The binder covered a patch of a Streptomyces GFA family protein where strands, loops and short helical segments met. A tryptophan and a phenylalanine offered aromatic surface there, among arginines, acidic residues and other polar side chains.

The target sequence was: MTSPTPAVTTPLSGACQCGKIQFTVAGEPDYPHTCSCRDCQRLSGAPMMSWASFPLDGLAWSGGEPSWHYTWPDSKRGFCPNCGSQVCVLDDGATTIALTLSALGNPPELVPVNQSFRENAVPWLPQVPDTRDRLHS

The binder, a nanobody of 118 residues, started as: EVQLVESGGGLVQPGGSLRLSCAASGFTLSDYYISWVRQAPGKGLEWIGRIETDGEIYYNPSLKSLVTISRDNSKNTLYLQMNSLRAEDTATYYCARPKSHHTGKYYWGQGTTVTVSS

Predicted starting complex, target first:
Amino acid sequence: MTSPTPAVTTPLSGACQCGKIQFTVAGEPDYPHTCSCRDCQRLSGAPMMSWASFPLDGLAWSGGEPSWHYTWPDSKRGFCPNCGSQVCVLDDGATTIALTLSALGNPPELVPVNQSFRENAVPWLPQVPDTRDRLHS
Amino acid sequence: EVQLVESGGGLVQPGGSLRLSCAASGFTLSDYYISWVRQAPGKGLEWIGRIETDGEIYYNPSLKSLVTISRDNSKNTLYLQMNSLRAEDTATYYCARPKSHHTGKYYWGQGTTVTVSS
Repeated sequence: MTSPTPAVTTPLSGACQCGKIQFTVAGEPDYPHTCSCRDCQRLSGAPMMSWASFPLDGLAWSGGEPSWHYTWPDSKRGFCPNCGSQVCVLDDGATTIALTLSALGNPPELVPVNQSFRENAVPWLPQVPDTRDRLHS
Repeated sequence: EVQLVESGGGLVQPGGSLRLSCAASGFTLSDYYISWVRQAPGKGLEWIGRIETDGEIYYNPSLKSLVTISRDNSKNTLYLQMNSLRAEDTATYYCARPKSHHTGKYYWGQGTTVTVSS
């Protein structure tokens, strides 16, 4: 049995590399994980990205808002148009937003509990084990 | 809304072939990543392969020689062709679409059962 996401003090602050996008996010984080899908690898130039979801109504942008790129008809990636940093993913109509752990400064309390699309992972990097509490359907 | 309905399962002799279908409704199948997954009795889920939005197909390397995934966009249907079936291929076969890139949640069909008699 894996524990729920460890308690983390909110609000958290986050930013893109150049600082033109800045935000705070409050509320309970959910599902810290890595992702090895093609979109994550190509958009970041890294072998995986890392994410956690937060209530959308707890997010406040400061400075500029991200630019958006739809990867599916109803799901878009937010990035900084000045520095290229990948910041978030948002589904149309959702009540949560996923933020990159890197934009949040890699808080040590947000430990990935799974690796999505592990079949796309590079073979030279150990994968994150599935430590979630439940059998998934 | 979003539904996936698998069909084409049944009893087959070892060495035989089957083609499974996954009829999608509520979304355009070519706009999303779609996977075939199977579950043998008493075992965990095993990923078979996935078709990407651009039509590129990735296979589980251990199954690649046995299966072929294809898509008919005019019927909004995904197919799994299985050849040279063995007793260990007995399983319930599902198609699955992620609900999003980031939630780890999927839309699943009810599955279609393939039994390979030994």

All structures and changes in binding described here were computed predictions, not laboratory measurements. Each candidate carried one or more swaps and was compared with the incumbent, the best design so far. Numbering ran sequentially along each chain, without an antibody scheme.

The first candidate changed all three binding loops: Tyr32 to Val in CDR1, Glu52 to Tyr in CDR2 and His102 to Phe in CDR3. Tyr32 had rested against the target's Trp72 and Pro73 and hydrogen-bonded to its Asp74. Glu52 had touched target Arg38, and His102 target Val89 and Ala98. The candidate ranked far lower and was dropped. It could not be placed reliably on the target, so no single swap could be blamed.

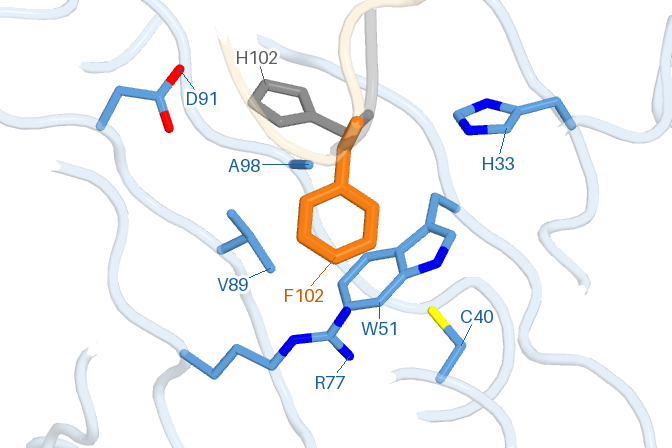
His102 to Phe, with the old side chain in gray, the new one in orange and target residues including His33, Val89 and Ala98 in blue. These views use one predicted model apiece and draw its polar contacts as dashes; the text counts only contacts that most of the models share.

Next came Tyr33 to Phe in CDR1, with Glu52 to His. Tyr33 had lain against target Cys37, Trp72 and Phe117 and hydrogen-bonded to Asp39, while Glu52 had met target Arg38. The ranking was essentially unchanged, and the incumbent stayed. Phe33 kept the packing without the hydrogen bond, and His52 only grazed target Arg38 and Asn120. The ring at position 33 may therefore have mattered more than its hydroxyl.

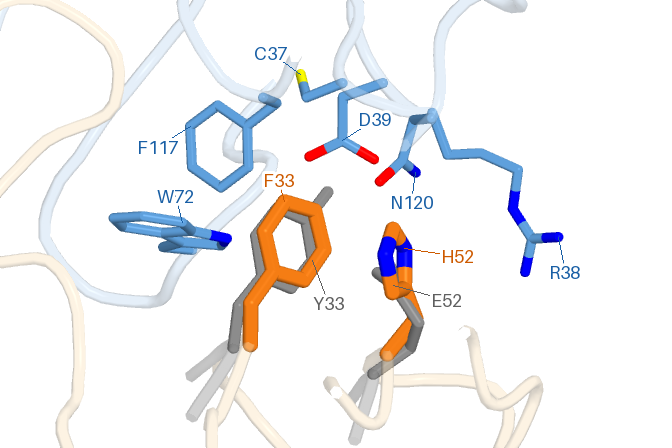
Tyr33 to Phe and Glu52 to His, near target Arg38, Asp39, Trp72 and Phe117.

Tyr33 to Arg, made alone, replaced that same ring beside target Cys37, Trp72 and Phe117. The swap was predicted to destabilize the complex and was discarded. Arg33 formed a salt bridge with target Asp39 and still reached both aromatic residues, but lost Cys37. A flexible, charged chain probably filled this site less well than a ring.

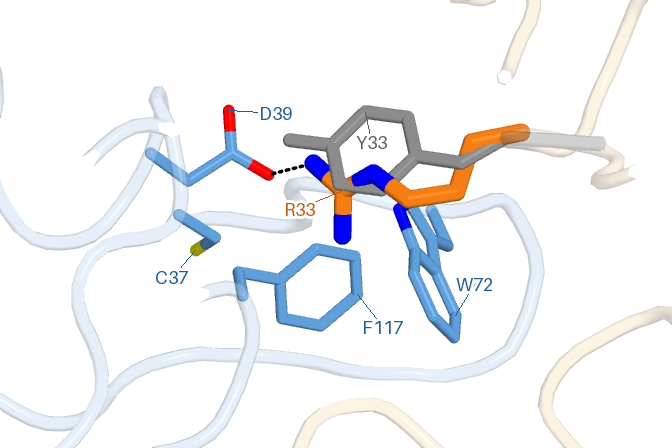
Tyr33 to Arg, among target Cys37, Asp39, Trp72 and Phe117.

Another candidate combined Glu52 to Tyr and Thr53 to Glu in CDR2 with Gly104 to Glu in CDR3. Glu52 had leaned on target Arg38, Thr53 had lacked a consistent partner, and Gly104 had brushed target Tyr31 and Arg132. It ranked higher and became the incumbent.

Tyr52 lay against target Arg38 and hydrogen-bonded to Asn120. Glu53 hydrogen-bonded to target Trp72, though it sat near the like charge of Asp39. Glu104 gained a hydrogen bond to target Asn114 and a salt bridge with Arg132. Elsewhere, binder Glu56 paired with target Arg42, and binder Ser100 bonded to target Asp91. The added polar contacts plausibly outweighed any repulsion, but the credit belonged to the set.

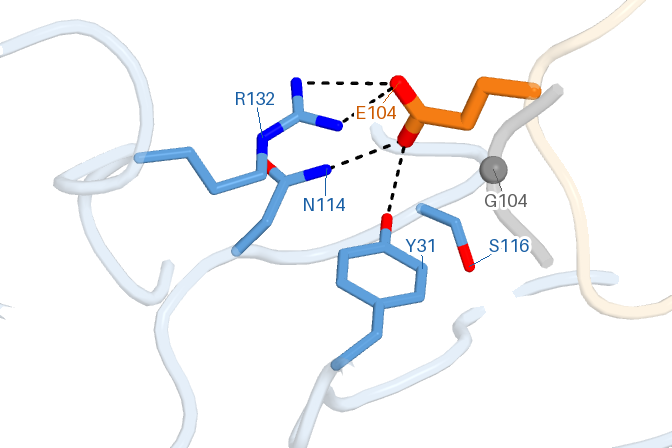
Gly104 to Glu, with target Tyr31, Asn114, Ser116 and Arg132.

Tyr52 to Glu then reversed one of those swaps, removing the ring that touched target Arg38 and Asn120. Predicted stability was about the same, and Tyr52 was retained. The glutamate made a salt bridge with Arg38 and kept a hydrogen bond to Asn120, so charge pairing apparently could replace ring packing in this setting.

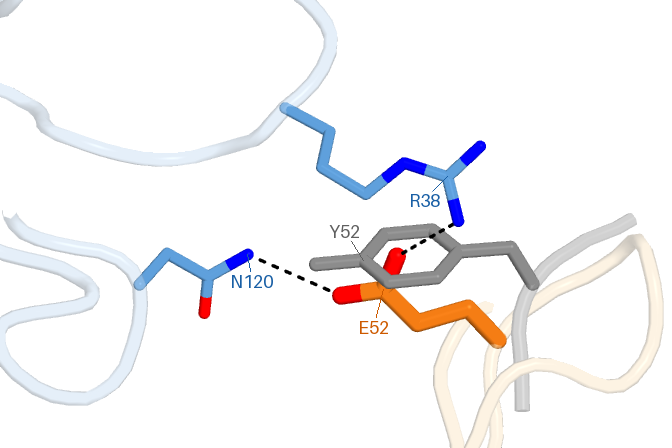
Tyr52 to Glu, beside target Arg38 and Asn120.

Glu104 to Asp shortened the side chain that reached target Asn114 and Arg132. This candidate ranked level with the incumbent and was not adopted. Asp104 lost the hydrogen bond to Asn114, kept the salt bridge and settled against target Tyr31. Either acid seemed able to serve the arginine.

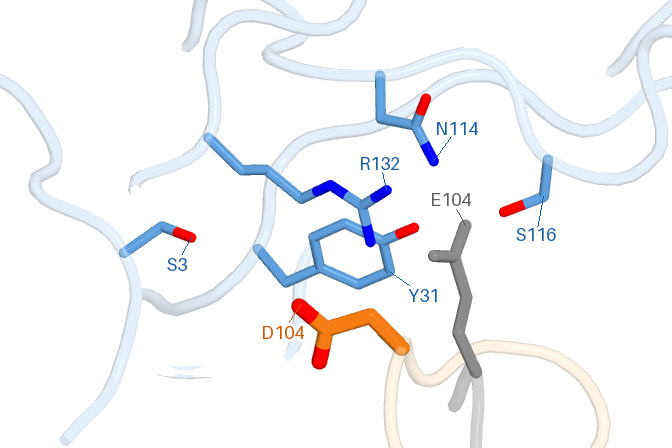
Glu104 to Asp, near target Tyr31, Asn114 and Arg132.

Tyr52 to Trp, Glu56 to Tyr and Ser100 to Asn were tried together. In CDR2, Tyr52 had contacted target Arg38 and Asn120, and Glu56 had paired with target Arg38 and Arg42. In CDR3, Ser100 had bonded to target Asp91. The combination ranked lower and was set aside. Trp52 spread across target Cys37, Arg38, Phe117 and Asn120, but Tyr56 merely rested on Arg38, and Asn100 hardly reached Trp72 or Asp91. Broader packing perhaps failed to repay the lost salt bridges and hydrogen bonds.

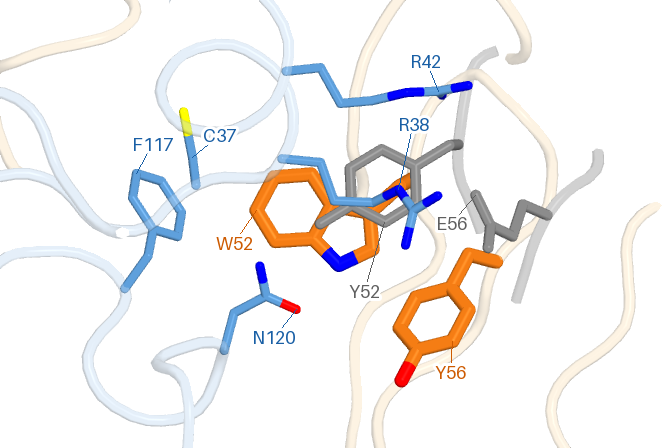
Tyr52 to Trp and Glu56 to Tyr, with target Arg38, Arg42, Phe117 and Asn120.

Pro98 to Phe enlarged a CDR3 residue that sat against target Trp72. The ranking hardly moved, so proline stayed. Phe98 touched both Trp72 and Phe117 of the target, which suggested that more aromatic contact here offered little.

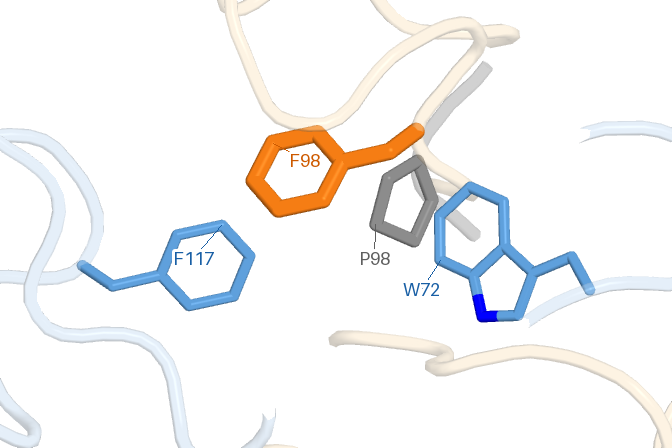
Pro98 to Phe, beside target Trp72 and Phe117.

The following candidate carried Tyr32 to Phe, Tyr58 to His in CDR2 and His101 to Arg in CDR3. Tyr32 had engaged the target's Trp72, Pro73 and Asp74, Tyr58 had touched its Arg38, and His101 had packed and hydrogen-bonded with its Thr71 and Trp72. These swaps were predicted to destabilize the complex greatly and were rejected. No dependable bound arrangement emerged. Loss of the Tyr32 hydroxyl was one possible cause, inseparable from the other changes.

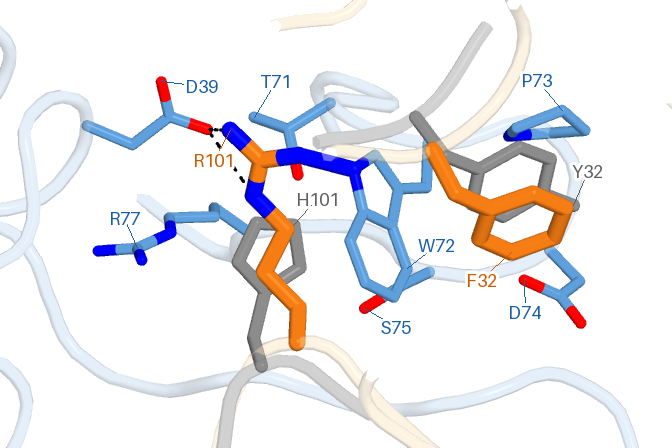
His101 to Arg and Tyr32 to Phe, near target Thr71, Trp72, Asp74 and Arg77.

His101 to Gln altered only the residue lying against target Thr71 and Trp72. It was predicted to stabilize the complex and was carried forward. Gln101 still packed against Trp72 and hydrogen-bonded to target Asp39, Thr71 and Arg77. A flexible amide that both donates and accepts hydrogen bonds probably suited this mix of acidic and basic neighbors.

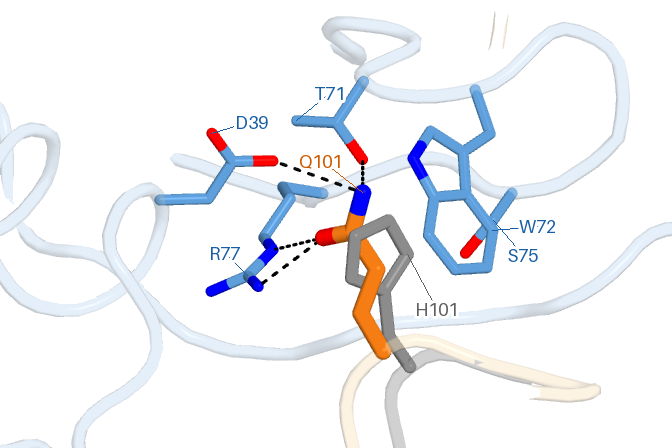
His101 to Gln, among target Asp39, Thr71, Trp72 and Arg77.

Tyr58 to Asp was then paired with Pro98 to Ala. By this stage Tyr58 had no regular target contact, while Pro98 lay against target Trp72 and Phe117. The candidate ranked higher and took over as incumbent. Asp58 hydrogen-bonded to target Asn120, and Ala98 only skimmed the aromatic pair. Binder Tyr33 also gained packing with target Cys37, as did binder Gln101 with target Asp39. The new bond or a resettling of the loops might have helped, but neither swap was tested alone.

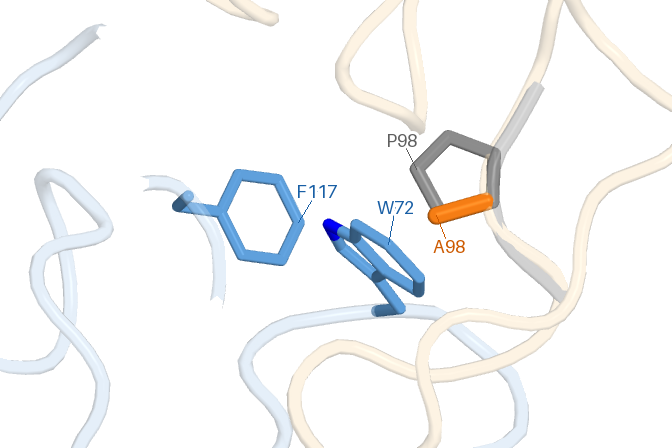
Pro98 to Ala, with target Trp72 and Phe117.

Tyr52 to Glu was tried again on this background, where the tyrosine still met target Arg38 and Asn120. This time it ranked lower, and Tyr52 remained. Glu52 kept both partners and formed a salt bridge with Arg38, as did binder Asp58, while binder Asp54 shifted from target Arg38 to Arg42. With Asp58 present, CDR2 may have been too crowded with negative charge to accept more. A swap that had been neutral in one design was thus costly in another.

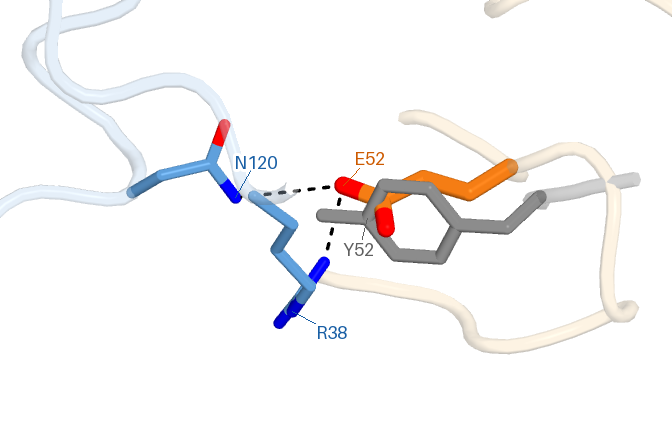
Tyr52 to Glu, shown with target Arg38 and Asn120.

Tyr32 to Asn replaced the ring that lay along target Trp72, Pro73 and Asp74 and hydrogen-bonded to the aspartate. This single swap was predicted to destabilize the complex severely and was not kept. Asn32 made only glancing contact with Trp72. Binder Tyr33 also lost target Cys37, and binder Glu53 lost its bond to Trp72, suggesting that Tyr32 helped seat its neighbors.

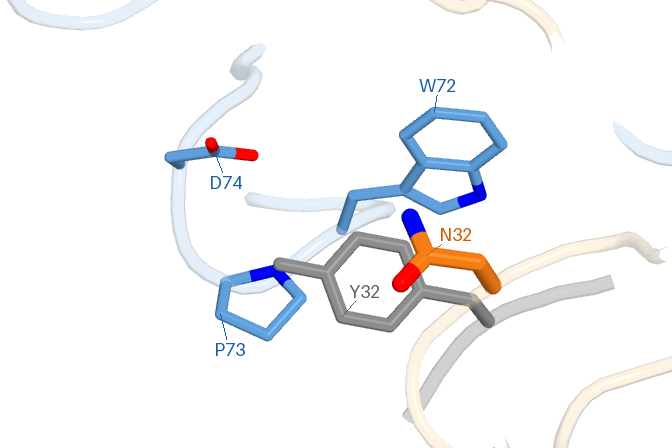
Tyr32 to Asn, beside target Trp72, Pro73 and Asp74.

Arg50 to His changed a CDR2 residue that packed against target Phe117 and Glu119, formed a salt bridge with Glu119 and hydrogen-bonded to Asn120. It ranked lower, leaving the incumbent in place. His50 retained all those partners, but an ordinary hydrogen bond replaced the salt bridge. The missing positive charge was the likely cost.

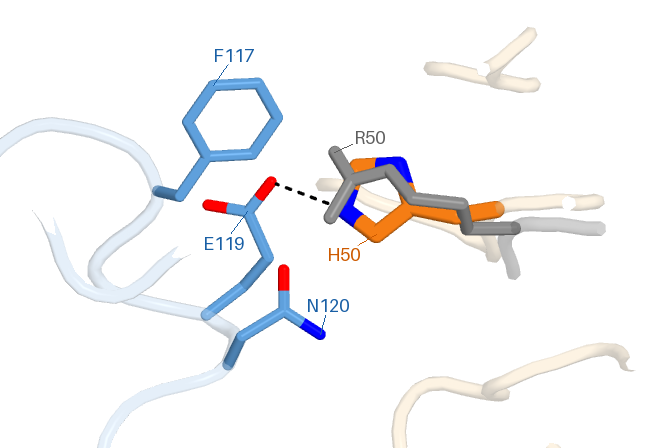
Arg50 to His, near target Phe117, Glu119 and Asn120.

Tyr32 to Trp came with Tyr52 to Asn. The former tyrosine had covered the target loop from Trp72 to Asp74, and the latter had met target Arg38 and Asn120. The pair ranked far below the incumbent and was dropped. Without a trustworthy model of the bound state, contacts could not explain the result.

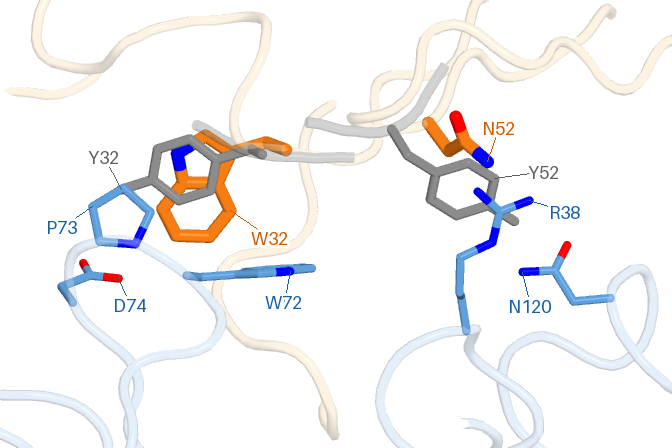
Tyr32 to Trp and Tyr52 to Asn, with target Arg38, Trp72, Pro73, Asp74 and Asn120.

The best design overall therefore carried Glu52 to Tyr, Thr53 to Glu, Tyr58 to Asp, Pro98 to Ala, His101 to Gln and Gly104 to Glu. It ranked far higher than the start, and its interface was predicted with moderate confidence.

Its sequence was: EVQLVESGGGLVQPGGSLRLSCAASGFTLSDYYISWVRQAPGKGLEWIGRIYEDGEIDYNPSLKSLVTISRDNSKNTLYLQMNSLRAEDTATYYCARAKSQHTEKYYWGQGTTVTVSS

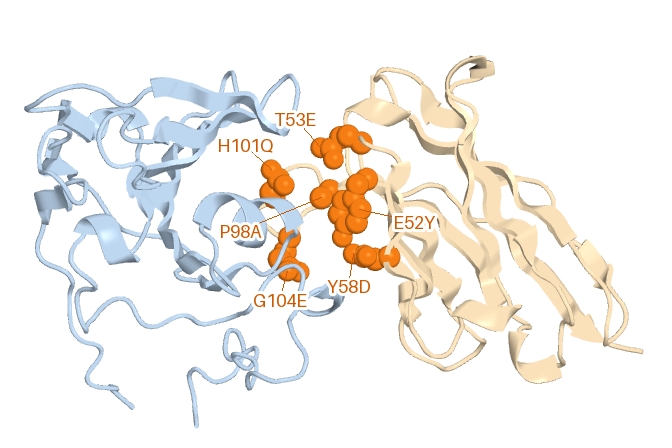
The whole final complex, with the target in pale blue, the binder in pale orange and side chains that differ from the start as orange spheres.

Against this target, the predictions favored a tyrosine at binder position 32, lying on the target's Trp72 to Asp74 loop, and an aromatic ring at 33 against target Cys37 and Trp72. They favored arginine at 50 opposite target Glu119, and glutamine at 101 among the polar groups near target Thr71. The best design also set acids at 54 and 56 against the target's Arg38 and Arg42 patch, with Tyr52 and Asp58 bonding to target Asn120. Binder position 104 accepted either acid, and bulk at 98 brought no predicted gain.

The changes to avoid were arginine at 33, loss of the positive charge at 50, and another acid at 52 once CDR2 carried Asp58. Above all, the predictions favored keeping binder Tyr32, since every candidate that replaced it, alone or with other swaps, ranked far lower.